# Nanobody design review: a Roadblock/LAMTOR2 domain target

The target is a Roadblock/LAMTOR2 domain-containing protein from unclassified Candidatus Bathyarchaeota.

Target sequence: MEECGVVKAGELREVLNSIRDEVPGIRALAVISYDGFVIESFMPSSVDEDLMAAMGSSVLSIAERMGLDLRLGNFELGIVAGSDGYLLLTRAGREAILMVLVNKEVKLGVALYSVKRAAVKVAKALEGVSVEELIASRWAEMA

Starting nanobody (both chains are numbered sequentially): DVQLQASGGGSVQAGGSLRLSCVASQNISKFFLMGWYRQVPGSQRERVALISPRSSRAAGSVEGRFTISRDNAKNSIYLQMNNLKPEDSAVYYCRAIRGSVYWGQGTQVTVSS

Modelled complex:
């Protein structure tokens, strides 16, 4: 069980590495749970991963409520566009959100395509894996 | 603006217990994440325990010894610290996230052997 969880954690990390290499202009990426805990991330030390995960969870919560009220169906993708960059949030399977922060110069259509493909890879890596156990394992390894 | 006031620090012998409290000036049921961090001089703040509306986590170095909890009626979170060790000595800060990030002032914990 723990070895299976460690293999899946390593598989997810490898998937995130490949996504980081494939997404142009990437500044940070993370896979988070719906209640705002990091499952795995690649972020520069200047990025507060707990803040990013909490903010992503809150955006999802608001977007899902809006989707219900406006009859949009289930949340699939959100974009926060700023003057200096884009934050893309996409559902990755039933239990996770993939968050990707990219530079302003990235063409949005390219970023969207890349992130949607990435979300499929993340969802596949999480199949049959307890997100709660991954988070617990991550916290057990930290000081 | 949200103000956080941390308290409950002090000096204790190894093996002892302390309970930290963090009182918010506003309703904490609306925060997305709250938690405790600690810092020794010359180091970065390190994550100790976090709590969301659904669940909580504690760092492996304190797992089984520290428990984070929240009381929405008192606008407070707590850190129950048991079986304290000298390496737990640090300034402990509470943190809350509700759109913006808010930090409390810190409370000193000193554990002597």
């Amino acid at each position: 069980m723990e070895e299976c969880g460690v293999v899946k954690a390593g598989e997810l990390r490898e998937v995130l590495n490949s996504i980081r290499d494939e997404v142009p202009g990437i500044r940070a990426l993370a896979v988070i749970s719906y209640d705002g805990f990091v499952i795995e991330s690649f972020m520069p030390s200047s990025v507060d991963e707990d803040l990013m995960a909490a903010m992503g969870s809150s955006v999802l919560s608001i977007a899902e409520r809006m989707g219900l009220d406006l009859r949009l169906g289930n949340f699939e993708l959100g974009i926060v566009a700023g003057s200096d960059g884009y934050l893309l949030l996409t559902r990755a399977g039933r239990e996770a959100i993939l968050m990707v922060l990219v530079n302003k110069e990235v063409k949005l259509g390219v970023a969207l395509y890349s992130v949607k493909r990435a979300a499929v890879k993340v969802a596949k890596a999480l199949e049959g894996v307890s997100v709660e156990e991954l988070i617990a394992s991550r916290w057990a390894e930290m000081a | 603006d949200v103000q956080l006031q941390a308290s409950g620090g002090g000096s204790v012998q190894a093996g002892g217990s302390l309970r930290l409290s963090c009182v918010a000036s506003q309703n904490i049921s609306k925060f997305f994440l709250m938690g405790w961090y600690r810092q020794v001089p010359g180091s970065q703040r390190e994550r100790v325990a976090l709590i969301s509306p659904r669940s909580s986590r504690a760092a492996g170095s304190v797992e089984g010894r520290f428990t984070i909890s929240r009381d929405n009626a008192k606008n407070s979170i707590y850190l129950q610290m048991n079986n304290l060790k000298p390496e737990d000595s640090a300034v402990y800060y509470c943190r809350a996230i509700r759109g913006s990030v808010y930090w409390g002032q810190g409370t000193q914990v000193t554990v002597s052997s």

None of these binders has been made or tested; all structures and binding effects are predictions.

## 1. L50Y+A58H

In the binder's CDR2, Leu50 rests against target Phe37, Asp50 and Trp139, while Ala58 grazes that tryptophan. Judged against the starting design, our first reference, the mutant's predicted hold is looser. It has no reliable docking position. Tyrosine may be too bulky here, though either swap could be responsible.

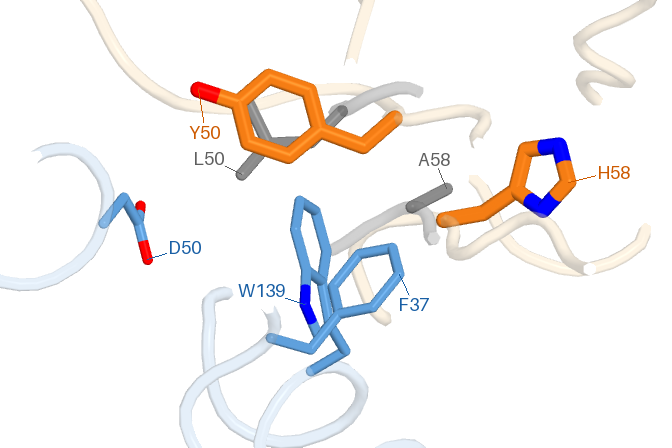
L50Y+A58H beside target Phe37, Asp50 and Trp139, with old side chains gray, new ones orange and target residues blue. Each close-up shows one of several predicted models, with close polar atoms joined by dashes; a bond that most other predictions lack is treated as absent in the text.

## 2. L33A+S52D

Binder Leu33, in CDR1, sits on target Ala54, and Ser52, in CDR2, brushes target Asp35 and Phe37. The bottom line is poorer predicted binding. Its placement is uncertain, but alanine plausibly gives up nonpolar contact while aspartate brings a like charge toward Asp35.

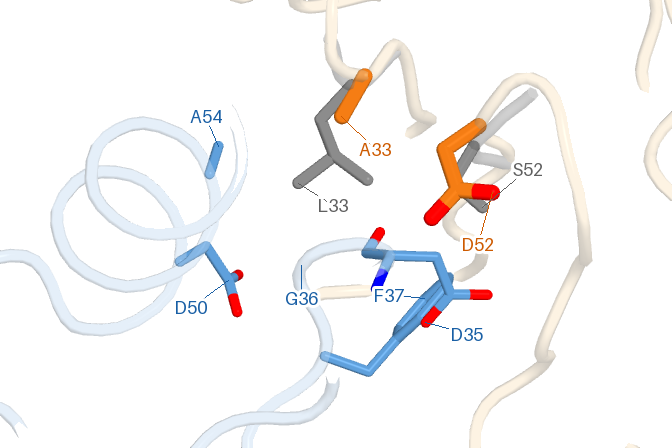
L33A+S52D laid onto the reference pose, near target Asp35, Phe37 and Ala54.

## 3. L33K+L50T

These swaps replace the binder leucines that cover target Ala54 and the patch around Phe37 and Trp139. The computed effect on binding is detrimental. No dependable complex emerges, possibly because polar side chains serve these nonpolar surfaces poorly.

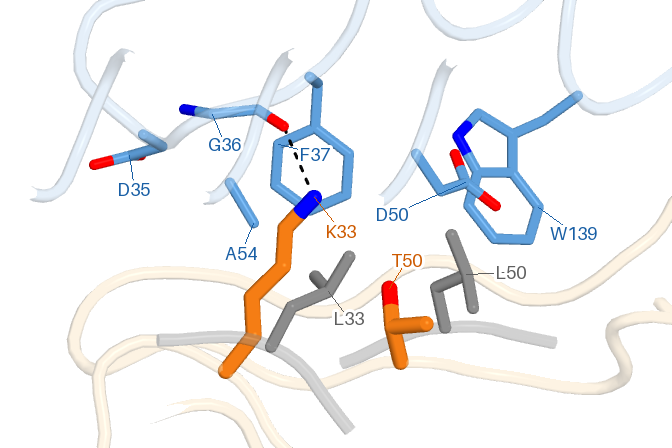
L33K+L50T with target Phe37, Asp50, Ala54 and Trp139.

## 4. S52D+S56H

Both CDR2 serines lightly touch target Phe37, and binder Ser52 also borders target Asp35. Introducing S52D+S56H is expected to lower binding. The binding geometry is unresolved. A second loss involving S52D suggests repulsion from Asp35, although neither mutant isolates that swap.

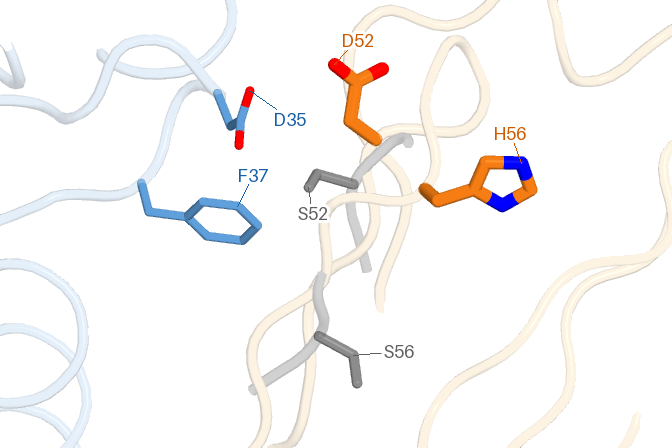
S52D+S56H beside target Asp35 and Phe37.

## 5. L50I+S52A

Binder Leu50 spans target Phe37, Asp50 and Trp139, while binder Ser52 makes only glancing contact. The modelled hold is about as firm as that of the reference, which stays in place. Ile50 keeps both aromatic contacts but loses Asp50, and Ala52 settles against Phe37. These modest swaps may each be tolerated, or may offset one another.

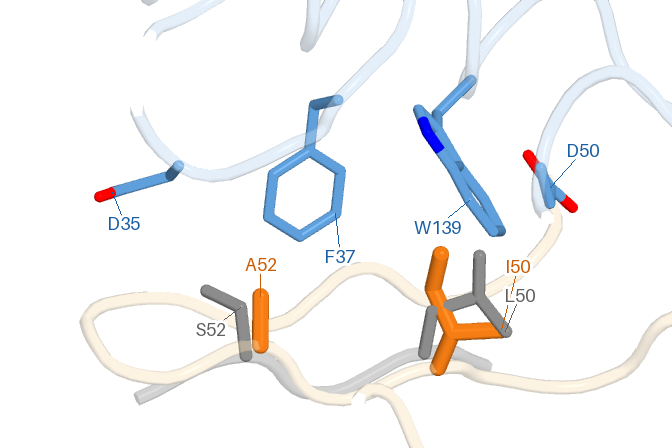
L50I+S52A with target Asp35, Phe37, Asp50 and Trp139.

## 6. L50Y+G99V

Binder Leu50 lies against target Phe37, Asp50 and Trp139, and Gly99, in CDR3, skims target Met55. The predicted result is poorer binding. As with the earlier Tyr50 mutant, there is no convincing fit. Crowding by the ring is a plausible shared cause, though valine could contribute.

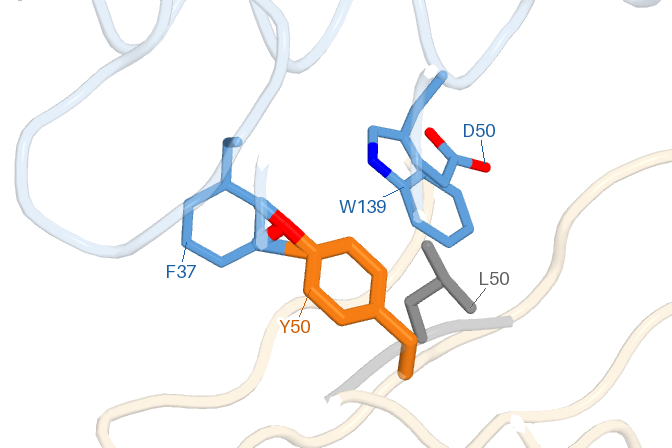
L50Y against target Phe37, Asp50 and Trp139.

## 7. S52N+R57W

Binder Ser52 just reaches target Asp35 and Phe37. Arg57, also in CDR2, lies along target Phe37, Ile135 and Trp139 and forms a salt bridge with Glu132. The predicted effect is favorable, and this mutant becomes the reference.

Asn52 hydrogen-bonds to the Asp35 backbone and leans on Phe37. Trp57 gives up the salt bridge but touches the same residues, plus target Ala136. Binder Ser61 also gains hydrogen bonds to the backbone of target Met142 and Ala143. A neutral amide may suit the acidic loop by bonding without repulsion, but the credit cannot be divided between the swaps.

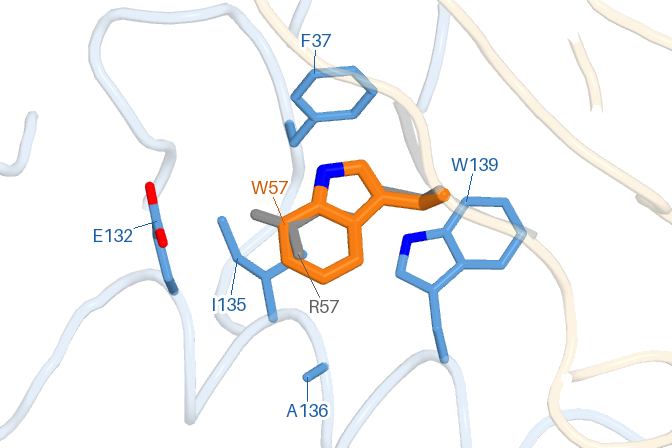
R57W among target Phe37, Glu132, Ile135, Ala136 and Trp139.

## 8. F32Q+W57R

Phe32, in CDR1, covers target Met55 and Ser58, while binder Trp57 meets target Phe37 and the helix from Glu132 to Trp139. Against the reference, the predicted hold is much firmer, and both swaps carry forward.

Gln32 touches target Ala54. The restored Arg57 keeps contact with target Phe37, Ile135 and Trp139, now pairing its charge with Asp35. Binder Arg54 gains a salt bridge to target Glu64. Better charge pairing on an acidic surface may explain the gain, so it need not reflect a preference for glutamine.

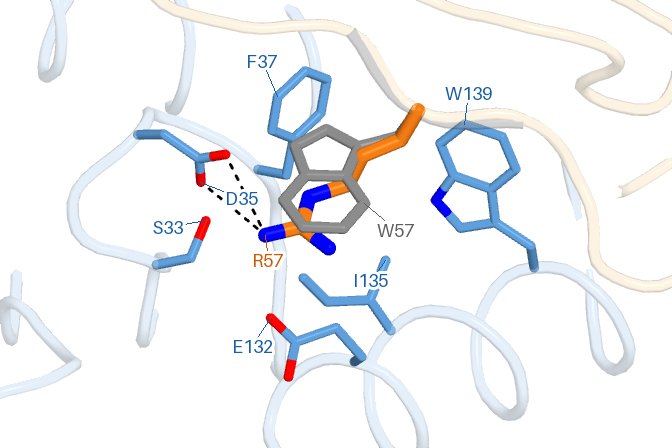
W57R near target Asp35, Phe37, Glu132 and Trp139, with the old binder laid onto the new pose.

## 9. A59N+I97V

Ala59, in CDR2, contacts target Trp139, and Ile97, in CDR3, contacts target Leu51. The bottom line is improved predicted binding, making this the new reference.

Both new residues keep the same partners. Binder Gln32, Leu33 and Leu50 gain packing against target Met55, Leu51 and Asp50 respectively, while framework Tyr37 and Arg47 lose polar contacts. The smaller valine may let its neighbors sit closer, but these mixed changes do not clearly explain the result.

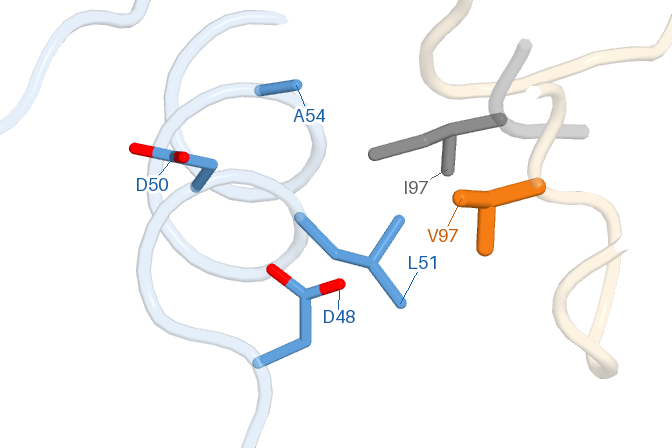
I97V beside target Asp48, Asp50, Leu51 and Ala54.

## 10. N52E+S55N

Binder Asn52 hydrogen-bonds to the backbone of target Asp35 and Gly36, and its CDR2 neighbor Ser55 also bonds to Asp35. The computed effect on binding is strongly detrimental. The mutant cannot be placed with confidence. Glutamate lacks the amide's hydrogen-bond donor and probably repels Asp35, while Asn55 may add crowding.

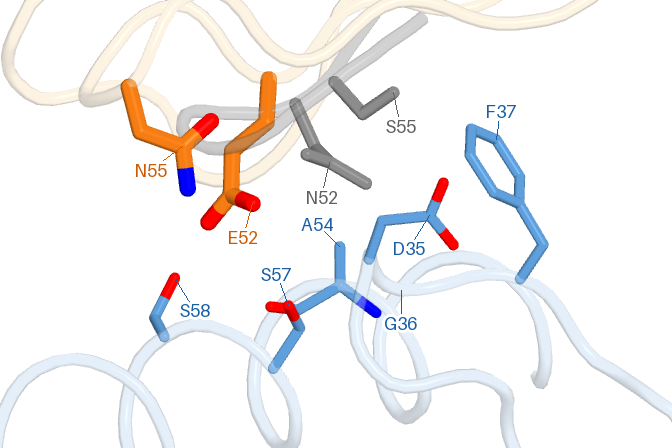
N52E+S55N laid onto the reference pose, near target Asp35, Gly36 and Phe37.

## 11. N52D+S55D

The same two binder residues, both bonded to the target's Asp35 loop, become aspartates. Introducing them is predicted to lower binding sharply. Again, no trustworthy arrangement appears. Aspartate is close to asparagine in size, so at position 52 the charge and lost donor are likelier problems than bulk. A second acid could compound the repulsion.

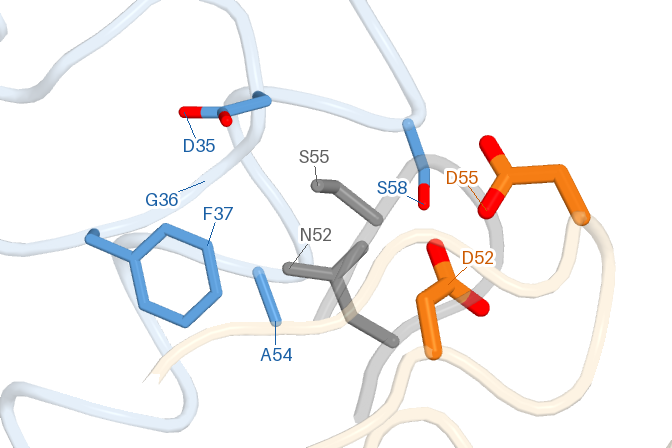
N52D+S55D laid onto the reference pose, beside target Asp35, Gly36 and Phe37.

## 12. N52S+R54K

Binder Asn52 holds the target backbone at Asp35 and Gly36. Arg54, in CDR2, bonds to the backbone of target Tyr34 and Ser57, touches target Ser61 and pairs with Glu64. The mutant's modelled hold is looser than the reference's.

Ser52 only grazes Asp35. Lys54 hydrogen-bonds to target Tyr34, Ser57 and Ser61 but makes no salt bridge to Glu64. Both replacements may lack the reach to maintain the earlier network.

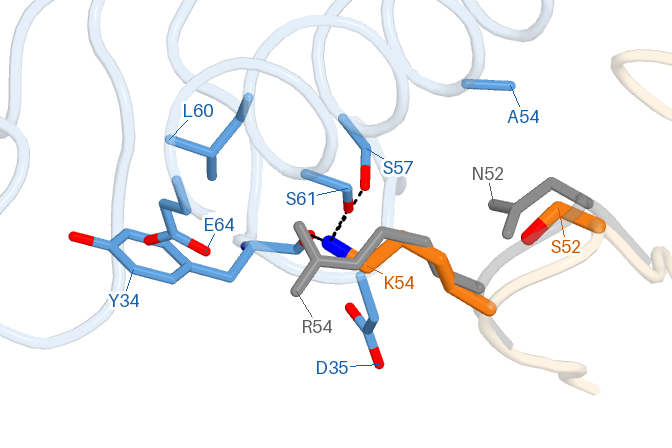
N52S+R54K with target Tyr34, Asp35, Ser57, Ser61 and Glu64.

## 13. Q32F+S56T

Binder Gln32 rests on target Met55, and binder Ser56 sits at the edge of target Phe37. The prediction is improved binding, and the mutant becomes the reference.

Phe32 covers both Met55 and Ser58 on the target helix, while Thr56 remains peripheral. Binder Ser55 trades its hydrogen bond to target Asp35 for contact with Phe37. The ring's broader coverage may help, which would suggest that mutant 8 gained through Arg57, but an indirect effect of threonine is also possible.

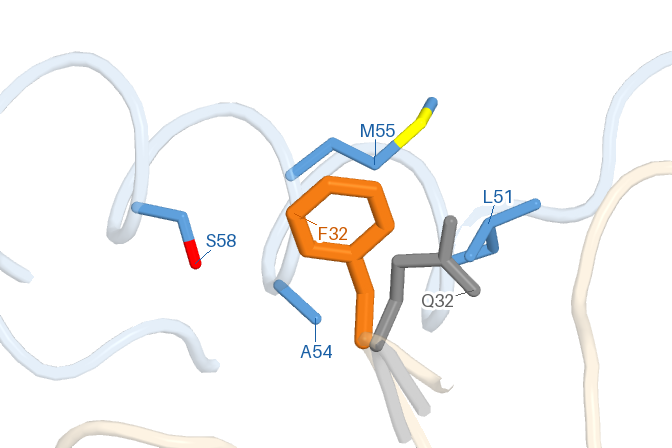
Q32F against target Leu51, Ala54, Met55 and Ser58.

## 14. F32Y+L33R

Binder Phe32 covers target Met55 and Ser58, and binder Leu33 nestles against target Asp50, Leu51 and Ala54. The predicted effect on binding is severely detrimental.

Tyr32 keeps the ring's contacts and adds Ala54. Arg33 forms a salt bridge with Asp50 and bonds to the target's Gly36 backbone. However, binder Asn52 loses its own bond to Gly36, and binder Arg54 loses its bond to target Ser57. The long arginine may disturb CDR2, so that an attractive new salt bridge costs more than it returns.

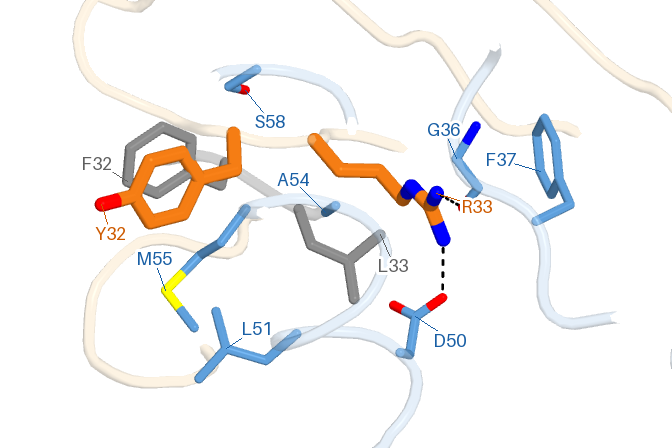
F32Y+L33R with target Gly36, Asp50, Ala54, Met55 and Ser58.

## 15. F32W+R95S

Binder Phe32 lies over target Met55 and Ser58, while Arg95, in CDR3, forms a salt bridge with target Asp48. Introducing F32W+R95S is expected to lower binding greatly. Trp32 keeps both contacts and adds target Leu51, but Ser95 has no lasting partner. The lost salt bridge is a likely cause, although the larger ring cannot be cleared.

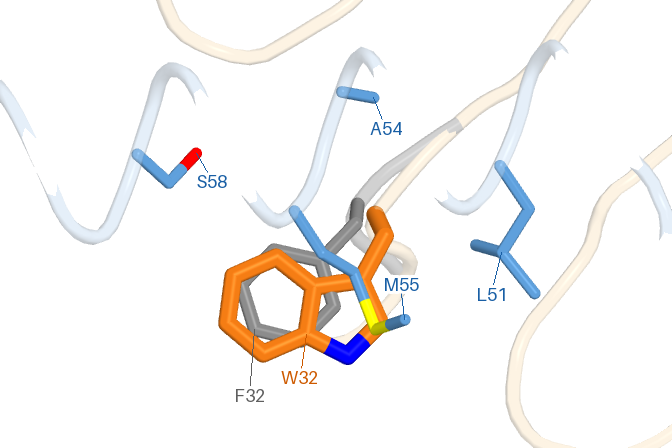
F32W beside target Leu51, Ala54, Met55 and Ser58.

## 16. L33F+A58L

Binder Leu33 fits against target Asp50, Leu51 and Ala54, and binder Ala58 brushes target Trp139. Judged against the reference, the predicted hold is far looser. With no credible complex to inspect, crowding by either larger side chain is only a possible explanation.

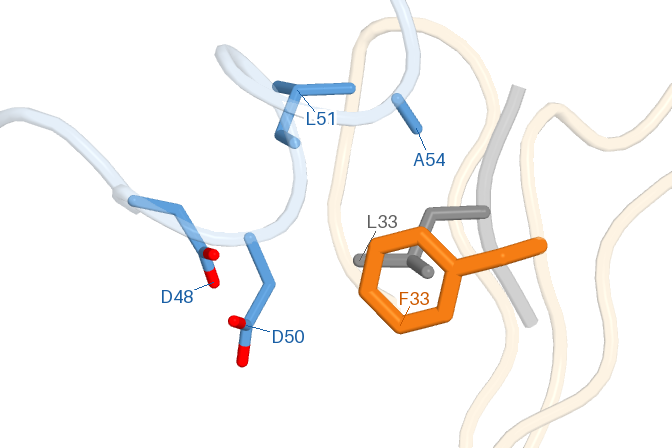
L33F near target Asp48, Asp50, Leu51 and Ala54.

## The resulting design

Mutant 13 is the best overall, with far better predicted binding than the start and a confidently modelled interface. Its net swaps are S52N+S56T+A59N+I97V.

Final sequence: DVQLQASGGGSVQAGGSLRLSCVASQNISKFFLMGWYRQVPGSQRERVALINPRSTRANGSVEGRFTISRDNAKNSIYLQMNNLKPEDSAVYYCRAVRGSVYWGQGTQVTVSS

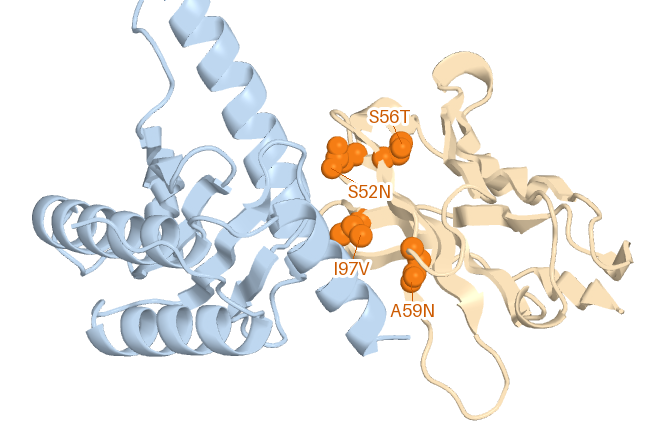
The final complex, with the target pale blue, the binder pale orange and the side chains that differ from the start as orange spheres.

## What this target wants

The predictions favor nonpolar packing surrounded by arginines. Binder Phe32, Leu33 and Val97 cover the target helix from Asp50 to Ser58, while binder Leu50 and Arg57 cover target Phe37 and Trp139, with Asn59 also against that tryptophan. Binder Arg47 pairs with target Glu49 and Asp50, and binder Arg54, Arg57 and Arg95 pair with target Glu64, Glu132 and Asp48 respectively. At the target's Asp35 loop, the favored binder residues are neutral: asparagine at 52 to bond to the backbone, and serine at 55.

Because every mutant carries two swaps, preferences at single positions remain inferences. Within that limit, the predictions favor keeping leucine at binder position 33 and a similarly sized aliphatic residue at 50. They argue against acids at 52 or 55, tyrosine at 50, and giving up Arg54 or Arg95.